User: The target is a DUF4258 domain-containing protein: MELLLSKHALEQARERGVGINEIKETVQKGAKNLQSKEEGKIVSLYRHIKVIFKKLKNKYFVISVMIRREQNGK

The starting antibody Fv, numbered sequentially along each chain, is: VH: EVQLQQSGAELVKPGSSVKISCKTSGDTFTDHHINWVKQSHGKSLEWIGNIYPKSGFTRYNQKFKGKATLTVDKSSSTAYIQLNSLTSEDSAVYYCARMSVAGPVGEVYYFDYWGQGTTLTVSS VL: DIVMTQSPASLSASVGDTVTITCRASEFISNLLTWYQQKQGGSPQLLVYAASKLGDAVPSRFSGSGSGTQFSLKINRLQPEDFGTYYCQHTHSPPYAFGGGTKLEIK

In silico complex, binder last:
């Protein structure tokens, strides 16, 4: 599985201390919901991590990375 | 050169609270997570949690939720750990450590600089 | 949680020896493993990150290897300043667990 992170997603991951392997696990193993059919956005939830991504031909494009059920570190 | 300077040793009674400081110098404080590590009996190392100074974002080892609170003061480049409801089990050396990233997409985290440690003794 | 099992717990060796310390992860952690050295009375110090990359100013007699779940730290031509305790740590996902340590003692 190959991931591409948007600049925004990379900044969010670094800010939250979320590693690339946590993102990969979330995309692969998380409970998935279609956020927008027209935009092809998929929300995946795994443990404490929420990832929003799009499915490309042979890659996954990560748009957003967040920590679930928590304020964003505040 | 990067340095992390911790506050001095603490001797406290059970049931009290303590706040340990970690002052960073020699680099940009807001660019690196500060991690806290407990070392019991001079051997076992346990990760407590970390904080990103720029945003105040925290992640905790679930074992230490409710025991430890991590904060920062950006104006003084200082990170803090507060430990509450102290017992003899909390007696340990506490370290702060700076987290750095490596790899093509910043996927490898590791602790590149450590404070000198703060000995906490909880004595009845 | 990912558990790091480090062996041996202690090791006696002479100056000039070659020693190997191992660390095993309970789950796949790719190369997200770091080795630290703690000399008596000191704090942990970075030796190796990303399983095999040496930290700044770390002598080349140290080498790390492994991937996945099995990792090793090798110290060639052991020097007096190498005695102390060695720890592995993963950073795959929190909690960022450490191994139990290997105390390297002079014989």
């Amino acid at each position: 599985m190959e991931l591409l992170l948007s600049k925004h997603a990379l900044e969010q991951a670094r800010e939250r201390g979320v590693g690339i392997n946590e993102i990969k696990e979330t995309v692969q193993k998380g409970a998935k919901n279609l956020q927008s059919k027209e935009e092809g956005k998929i929300v995946s939830l795994y443990r404490h991590i929420k990832v929003i991504f799009k499915k490309l031909k042979n890659k996954y494009f990560v748009i957003s990375v967040m920590i679930r059920r928590e304020q964003n570190g505040k | 050169e990067v340095q992390l300077q911790q506050s001095g040793a603490e001797l406290v009674k059970p049931g009290s609270s303590v706040k340990i400081s970690c002052k960073t110098s020699g680099d940009t404080f807001t660019d690196h997570h500060i991690n806290w590590v407990k070392q019991s009996h001079g051997k076992s190392l346990e990760w407590i949690g970390n904080i990103y100074p720029k945003s105040g974002f925290t992640r905790y080892n679930q074992k230490f939720k409710g025991k430890a609170t991590l904060t920062v003061d950006k104006s003084s480049s200082t990170a803090y750990i507060q430990l509450n409801s102290l017992t003899s089990e909390d007696s340990a050396v506490y370290y702060c450590a700076r987290m750095s990233v490596a790899g093509p997409v910043g996927e490898v985290y590791y602790f590149d600089y450590w404070g000198q440690g703060t000995t906490l003794t909880v004595s009845s | 949680d990912i558990v790091m099992t480090q062996s041996p717990a202690s090791l006696s060796a002479s100056v000039g020896d070659t020693v190997t310390i191992t660390c095993r992860a309970s789950e796949f952690i790719s190369n997200l493993l770091t080795w630290y050295q703690q000399k008596q009375g000191g704090s942990p110090q970075l030796l190796v990150y990303a399983a095999s990359k040496l930290g700044d100013a770390v002598p080349s007699r140290f080498s790390g290897s492994g991937s996945g779940t099995q990792f090793s730290l090798k110290i060639n031509r052991l020097q007096p300043e190498d005695f102390g305790t060695y720890y592995c740590q993963h950073t795959h996902s929190p909690p960022y667990a450490f191994g139990g340590g290997t105390k390297l003692e002079i014989k």

Model: All structures and binding outcomes here are computational estimates, and none has been measured.

User: How does the design with VH F57G and T58S compare with the start in affinity?

Model: The start has no reliable pose, so the contacts of these CDR-H2 residues are unknown. Predicted affinity falls short of the start's. The pose stays uncertain and offers no explanation, and both changes are dropped.

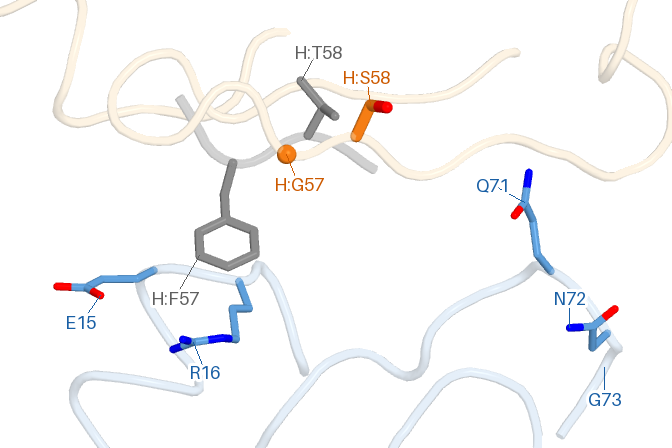
VH F57G and T58S with target E15, R16 and G73, showing old side chains in gray, new ones in orange and target residues in blue. Each close-up shows one of several predicted models, with close polar atoms joined by dashes; a bond that most other predictions lack is treated as absent in the text.

User: Would you expect VL S30G to destabilise the complex?

Model: No, removing this CDR-L1 side chain likely leaves predicted stability about the same. The binder still cannot be placed reliably, so the start remains the best design so far.

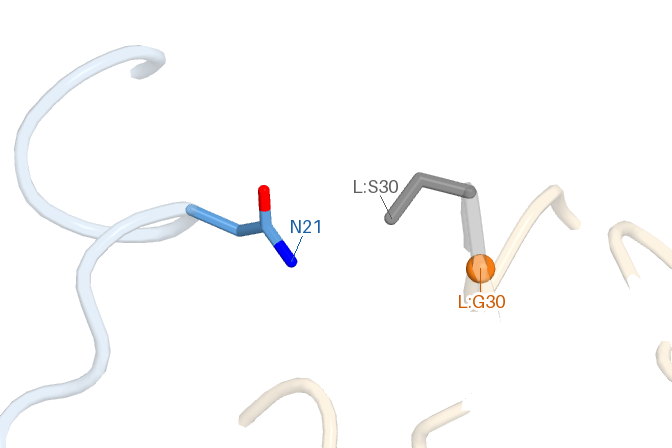
VL S30G with target N21.

User: What is your verdict on VH Y109F with VL H92Y: help, hindrance or neither?

Model: These sit in CDR-H3 and CDR-L3, with no contacts yet defined. They are a predicted help, and both carry forward. A pose emerges in which VH F109 lies against target G17, V18 and G19, and VL Y92 against target N21. Glycines leave a loop's backbone exposed, which may suit a flat, nonpolar ring, though this design cannot divide the credit.

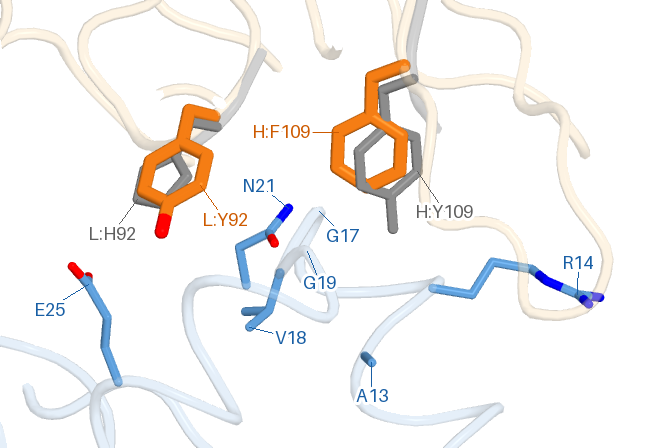
VH Y109F and VL H92Y with target G17, V18, G19 and N21.

User: Is the binder improved by VH D31G with VL P94G?

Model: VH D31, in CDR-H1, has no consistent contact, while VL P94, in CDR-L3, grazes target E22. Predicted binding hardly moves, so neither change is kept. The VL G94 backbone hydrogen-bonds to target E22, VL E27 forms a salt bridge with target R47, and VL Y92 reaches target E25. The flexibility of two glycines may offset these gains.

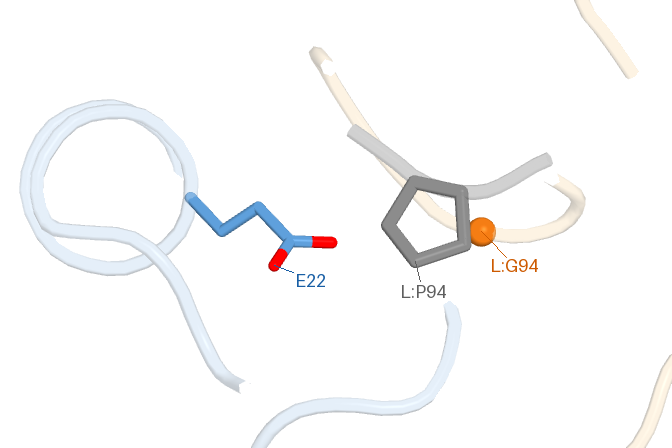
VL P94G with target E22.

User: How does VH F57P with VL Y92K compare with the best design so far?

Model: VH F57 rests on target R16, and VL Y92 on target N21. Predicted affinity falls far short, and the pose becomes uncertain. Losing both aromatic rings could explain it, and proline may also distort CDR-H2.

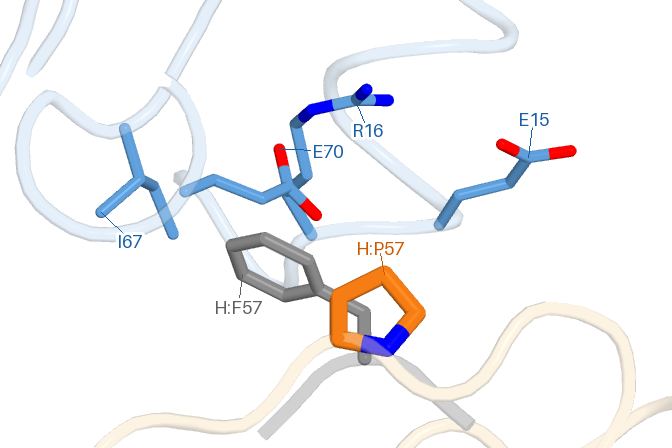
VH F57P with target E15, R16 and I67.

User: Would VH Y52A with S55H destabilise the complex?

Model: In CDR-H2, Y52 lies against target E15, which S55 only brushes. Yes, the complex is predicted to be less stable, with no dependable pose. Alanine probably cannot cover the glutamate's carbon stem as tyrosine does, though the bulkier histidine may share the blame.

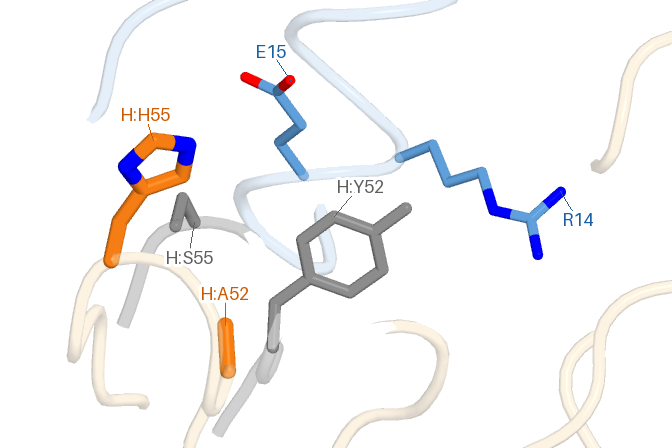
VH Y52A and S55H with target R14 and E15.

User: Is VH H33L with F57E a help, a hindrance or neither?

Model: VH H33, in CDR-H1, hydrogen-bonds to the backbone of target R14, E15 and G17 and presses against the last two. VH F57 contacts target R16. The pair is a large predicted hindrance, leaving no clear pose. Leucine's side chain cannot make those bonds, and glutamate may be repelled by target E15.

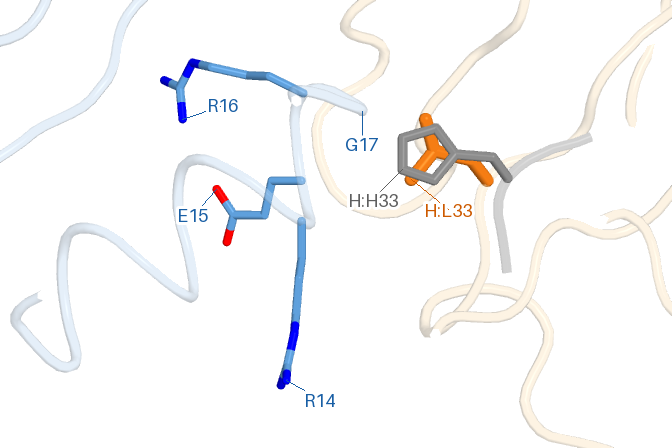
VH H33L with target R14, E15, R16 and G17.

User: Do VL S93G and P94T improve the binder?

Model: In CDR-L3, S93 sits against target E22 and P94 skims it. Predicted binding does improve, and both changes carry forward. VL G93 lightly touches target N21 and E22, VL T94 grazes that same glutamate, and VL L32 now meets target N21. Such faint contacts explain little, though the loop may settle more comfortably.

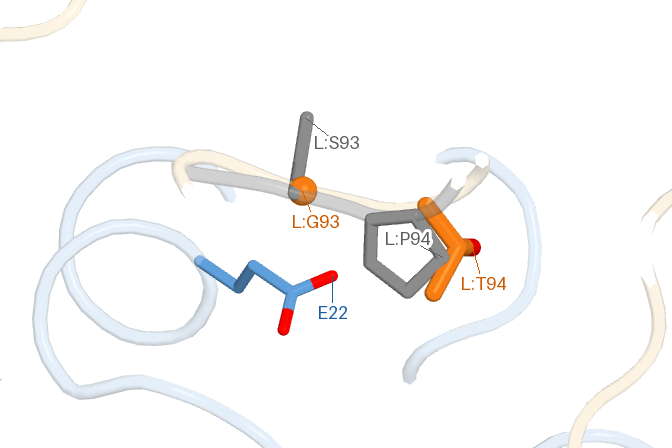
VL S93G and P94T with target E22.

User: How does VH D31S with F109M compare in affinity?

Model: In the best design so far, the VH D31 backbone hydrogen-bonds to target R14, and VH F109 covers target G17, V18 and G19. The new design is predicted to fall far short. VH S31 has no lasting contact, and VH M109 only brushes the two glycines. Flexible methionine seems a poor substitute for a ring, but either change could contribute.

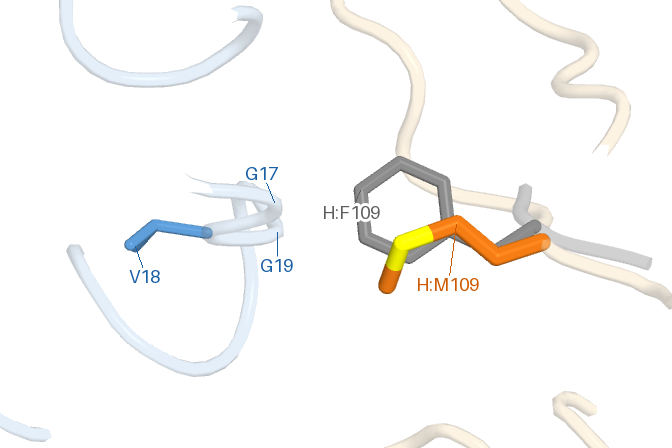
VH F109M with target G17, V18 and G19.

User: Would you expect VH F109Y with VL Y92F to destabilise the complex?

Model: VH F109 spans target G17 to G19, while VL Y92 rests on target N21 and bonds to it through its own backbone. Yes, modelled stability drops sharply. VH Y109 gains a hydrogen bond to the backbone of target V18 but leaves target G19. VL F92 stays against target N21 without the bond. Adding one hydroxyl and removing another may shift how both loops sit.

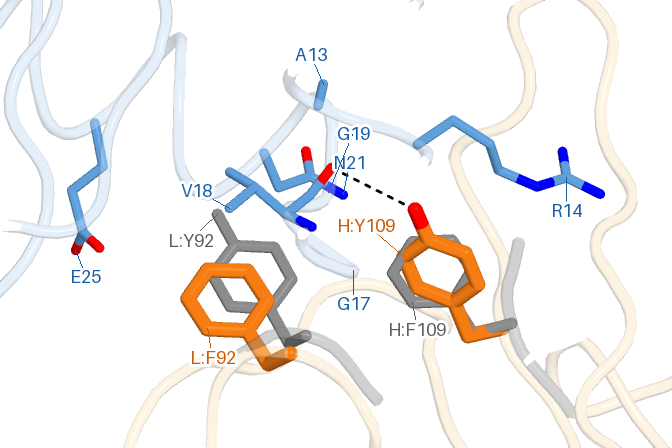
VH F109Y and VL Y92F with target G17, V18, G19 and N21.

User: What is your verdict on VH T58A?

Model: This CDR-H2 threonine only grazes target G73. The change is a large predicted hindrance. VH A58 makes no consistent contact, and VH F57 loses its hold on target E15, although VL E27 gains a salt bridge with target R47. Threonine's branched side chain may brace the loop and position its neighbour, which would also fit the earlier loss involving serine here.

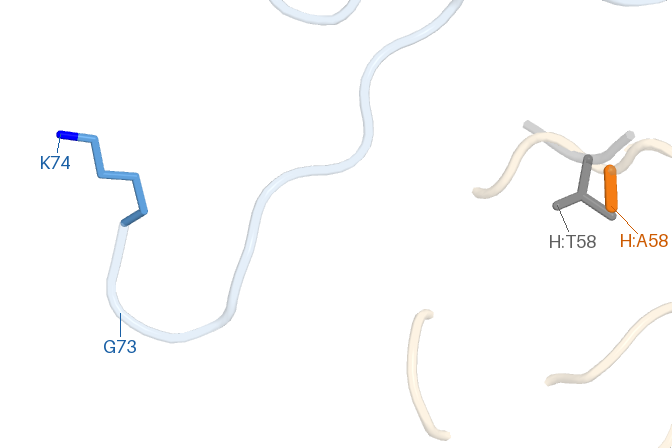
VH T58A with target G73 and K74.

User: Is the binder improved by VH F109Y alone?

Model: VH F109 lies across target G17, V18 and G19. It appears not, as predicted binding worsens. Tyrosine keeps only target G17, suggesting that its hydroxyl displaces the ring. This supports a role for phenylalanine in the earlier gain. The loss is smaller than with VL Y92F added, so VL Y92 probably matters too.

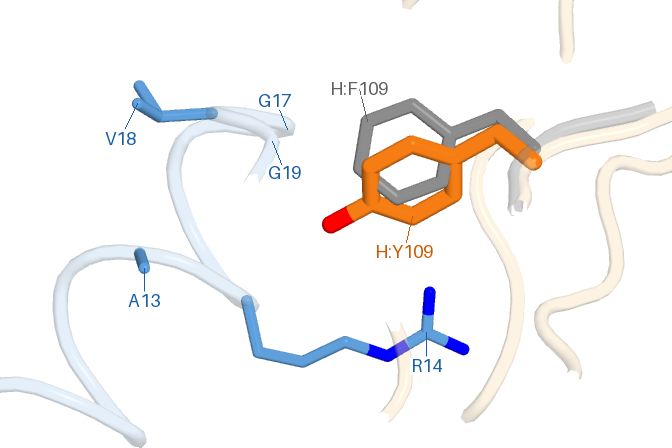
VH F109Y with target G17, V18 and G19.

User: How does VH F57Q compare with the best design so far?

Model: VH F57 leans on target E15 and R16. Glutamine falls far short in predicted affinity, and no reliable pose remains. Both target residues are charged, but their carbon stems probably favor a broad aromatic face, which glycine, proline and glutamate also lack.

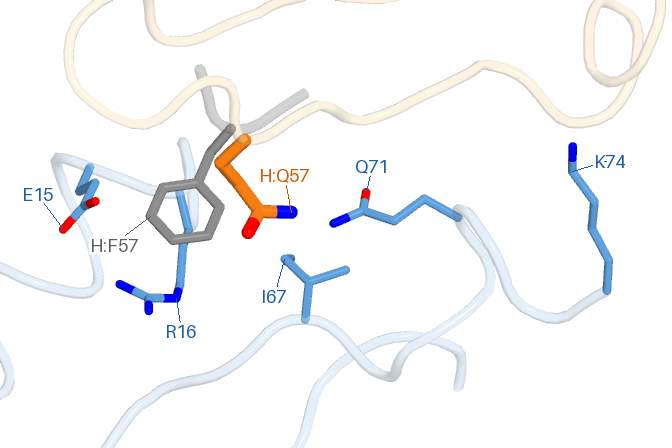
VH F57Q with target E15, R16 and I67.

User: Would VH F109W destabilise the complex?

Model: The phenylalanine covers target G17 to G19. Yes, the complex is predicted to be destabilised. Tryptophan touches the same three residues and VH R59 gains contact with target G17, but VH H33 loses its bond to the backbone of target E15. The larger ring may nudge the neighbouring interface out of alignment.

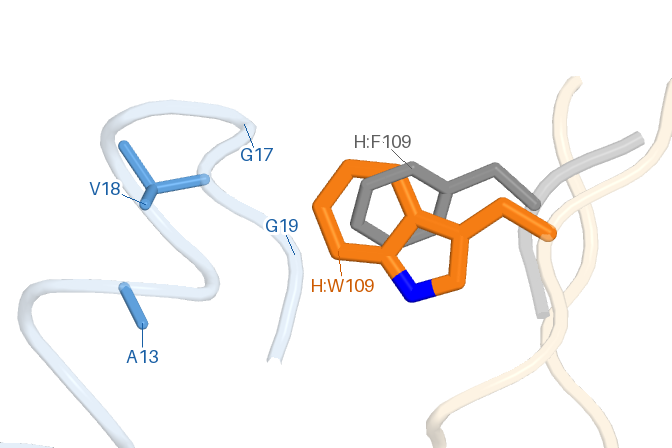
VH F109W with target A13, G17, V18 and G19.

User: Would VH H33N with G56S help, hinder or do neither?

Model: VH H33 bonds to the backbone of target E15 and G17 and rests on the latter, while VH G56, in CDR-H2, has no regular partner. The pair is predicted to hinder binding greatly, and the pose becomes unclear. Asparagine is polar but may lack histidine's reach and shape. Serine could also strain a turn that needs glycine.

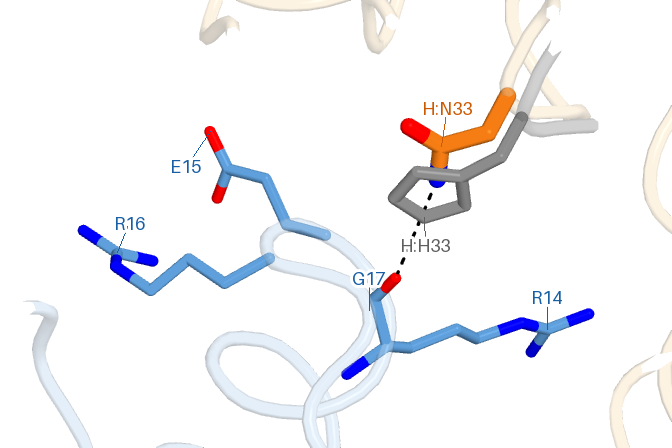
VH H33N with target R14, E15, R16 and G17.

User: Is the binder improved by VL L32P?

Model: This CDR-L1 leucine sits against target N21. It appears so: predicted binding improves, and the change is kept. Proline only skims target N21, and VL Y92 loses its backbone bond there. However, the backbones of VH P104 and VL T94 now hydrogen-bond to target R14 and E22 respectively, and VH G106 pairs backbone to backbone with target I20. The compact, rigid proline may let both CDR3 loops seat better.

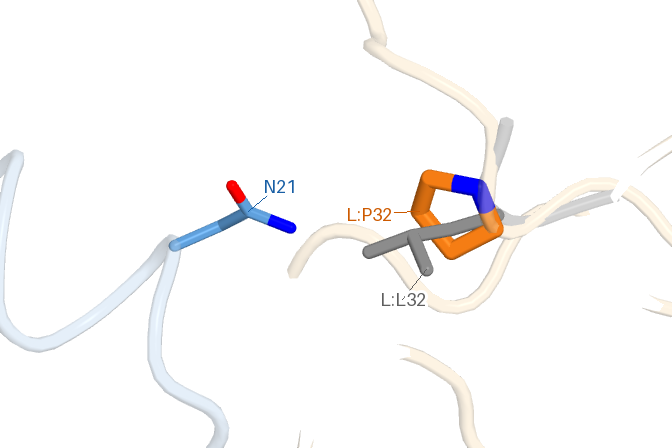
VL L32P with target N21.

User: Which design is best overall?

Model: The best combines VH Y109F with VL L32P, H92Y, S93G and P94T: VH: EVQLQQSGAELVKPGSSVKISCKTSGDTFTDHHINWVKQSHGKSLEWIGNIYPKSGFTRYNQKFKGKATLTVDKSSSTAYIQLNSLTSEDSAVYYCARMSVAGPVGEVFYFDYWGQGTTLTVSS VL: DIVMTQSPASLSASVGDTVTITCRASEFISNPLTWYQQKQGGSPQLLVYAASKLGDAVPSRFSGSGSGTQFSLKINRLQPEDFGTYYCQHTYGTPYAFGGGTKLEIK

Its predicted binding is far better than the start's, with moderate confidence in the modelled interface.

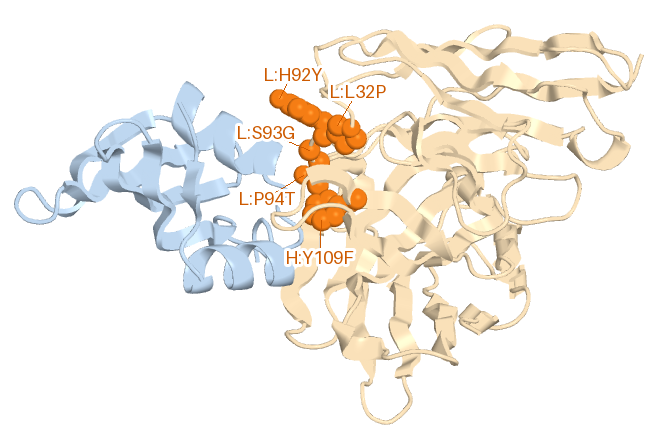
The final complex, with the target in pale blue, the binder in pale orange and side chains that differ from the start as orange spheres.

User: What does this target want from a binder?

Model: The predictions favor aromatic rings and hydrogen bonds around the target's G17 to G19 loop and its flanking helices. Single changes support phenylalanine at VH 109 over that loop, phenylalanine at VH 57 against target E15 and R16, and threonine beside it at VH 58. Paired changes suggest keeping VH H33 for bonding to the target's backbone, VH Y52 against target E15 and VL Y92 against target N21. Compact residues are favored at VL 32, 93 and 94, here proline, glycine and threonine.

In the final model, VH R59 also forms a salt bridge with target E22, and VH V105 makes hydrophobic contact with target L10 and I20, though neither position is varied.

The predictions argue against removing the rings, enlarging or hydroxylating VH F109, and trimming VH T58 just because it makes little contact. They also caution against counting on an extra salt bridge to target R47, which appears in designs that do not improve.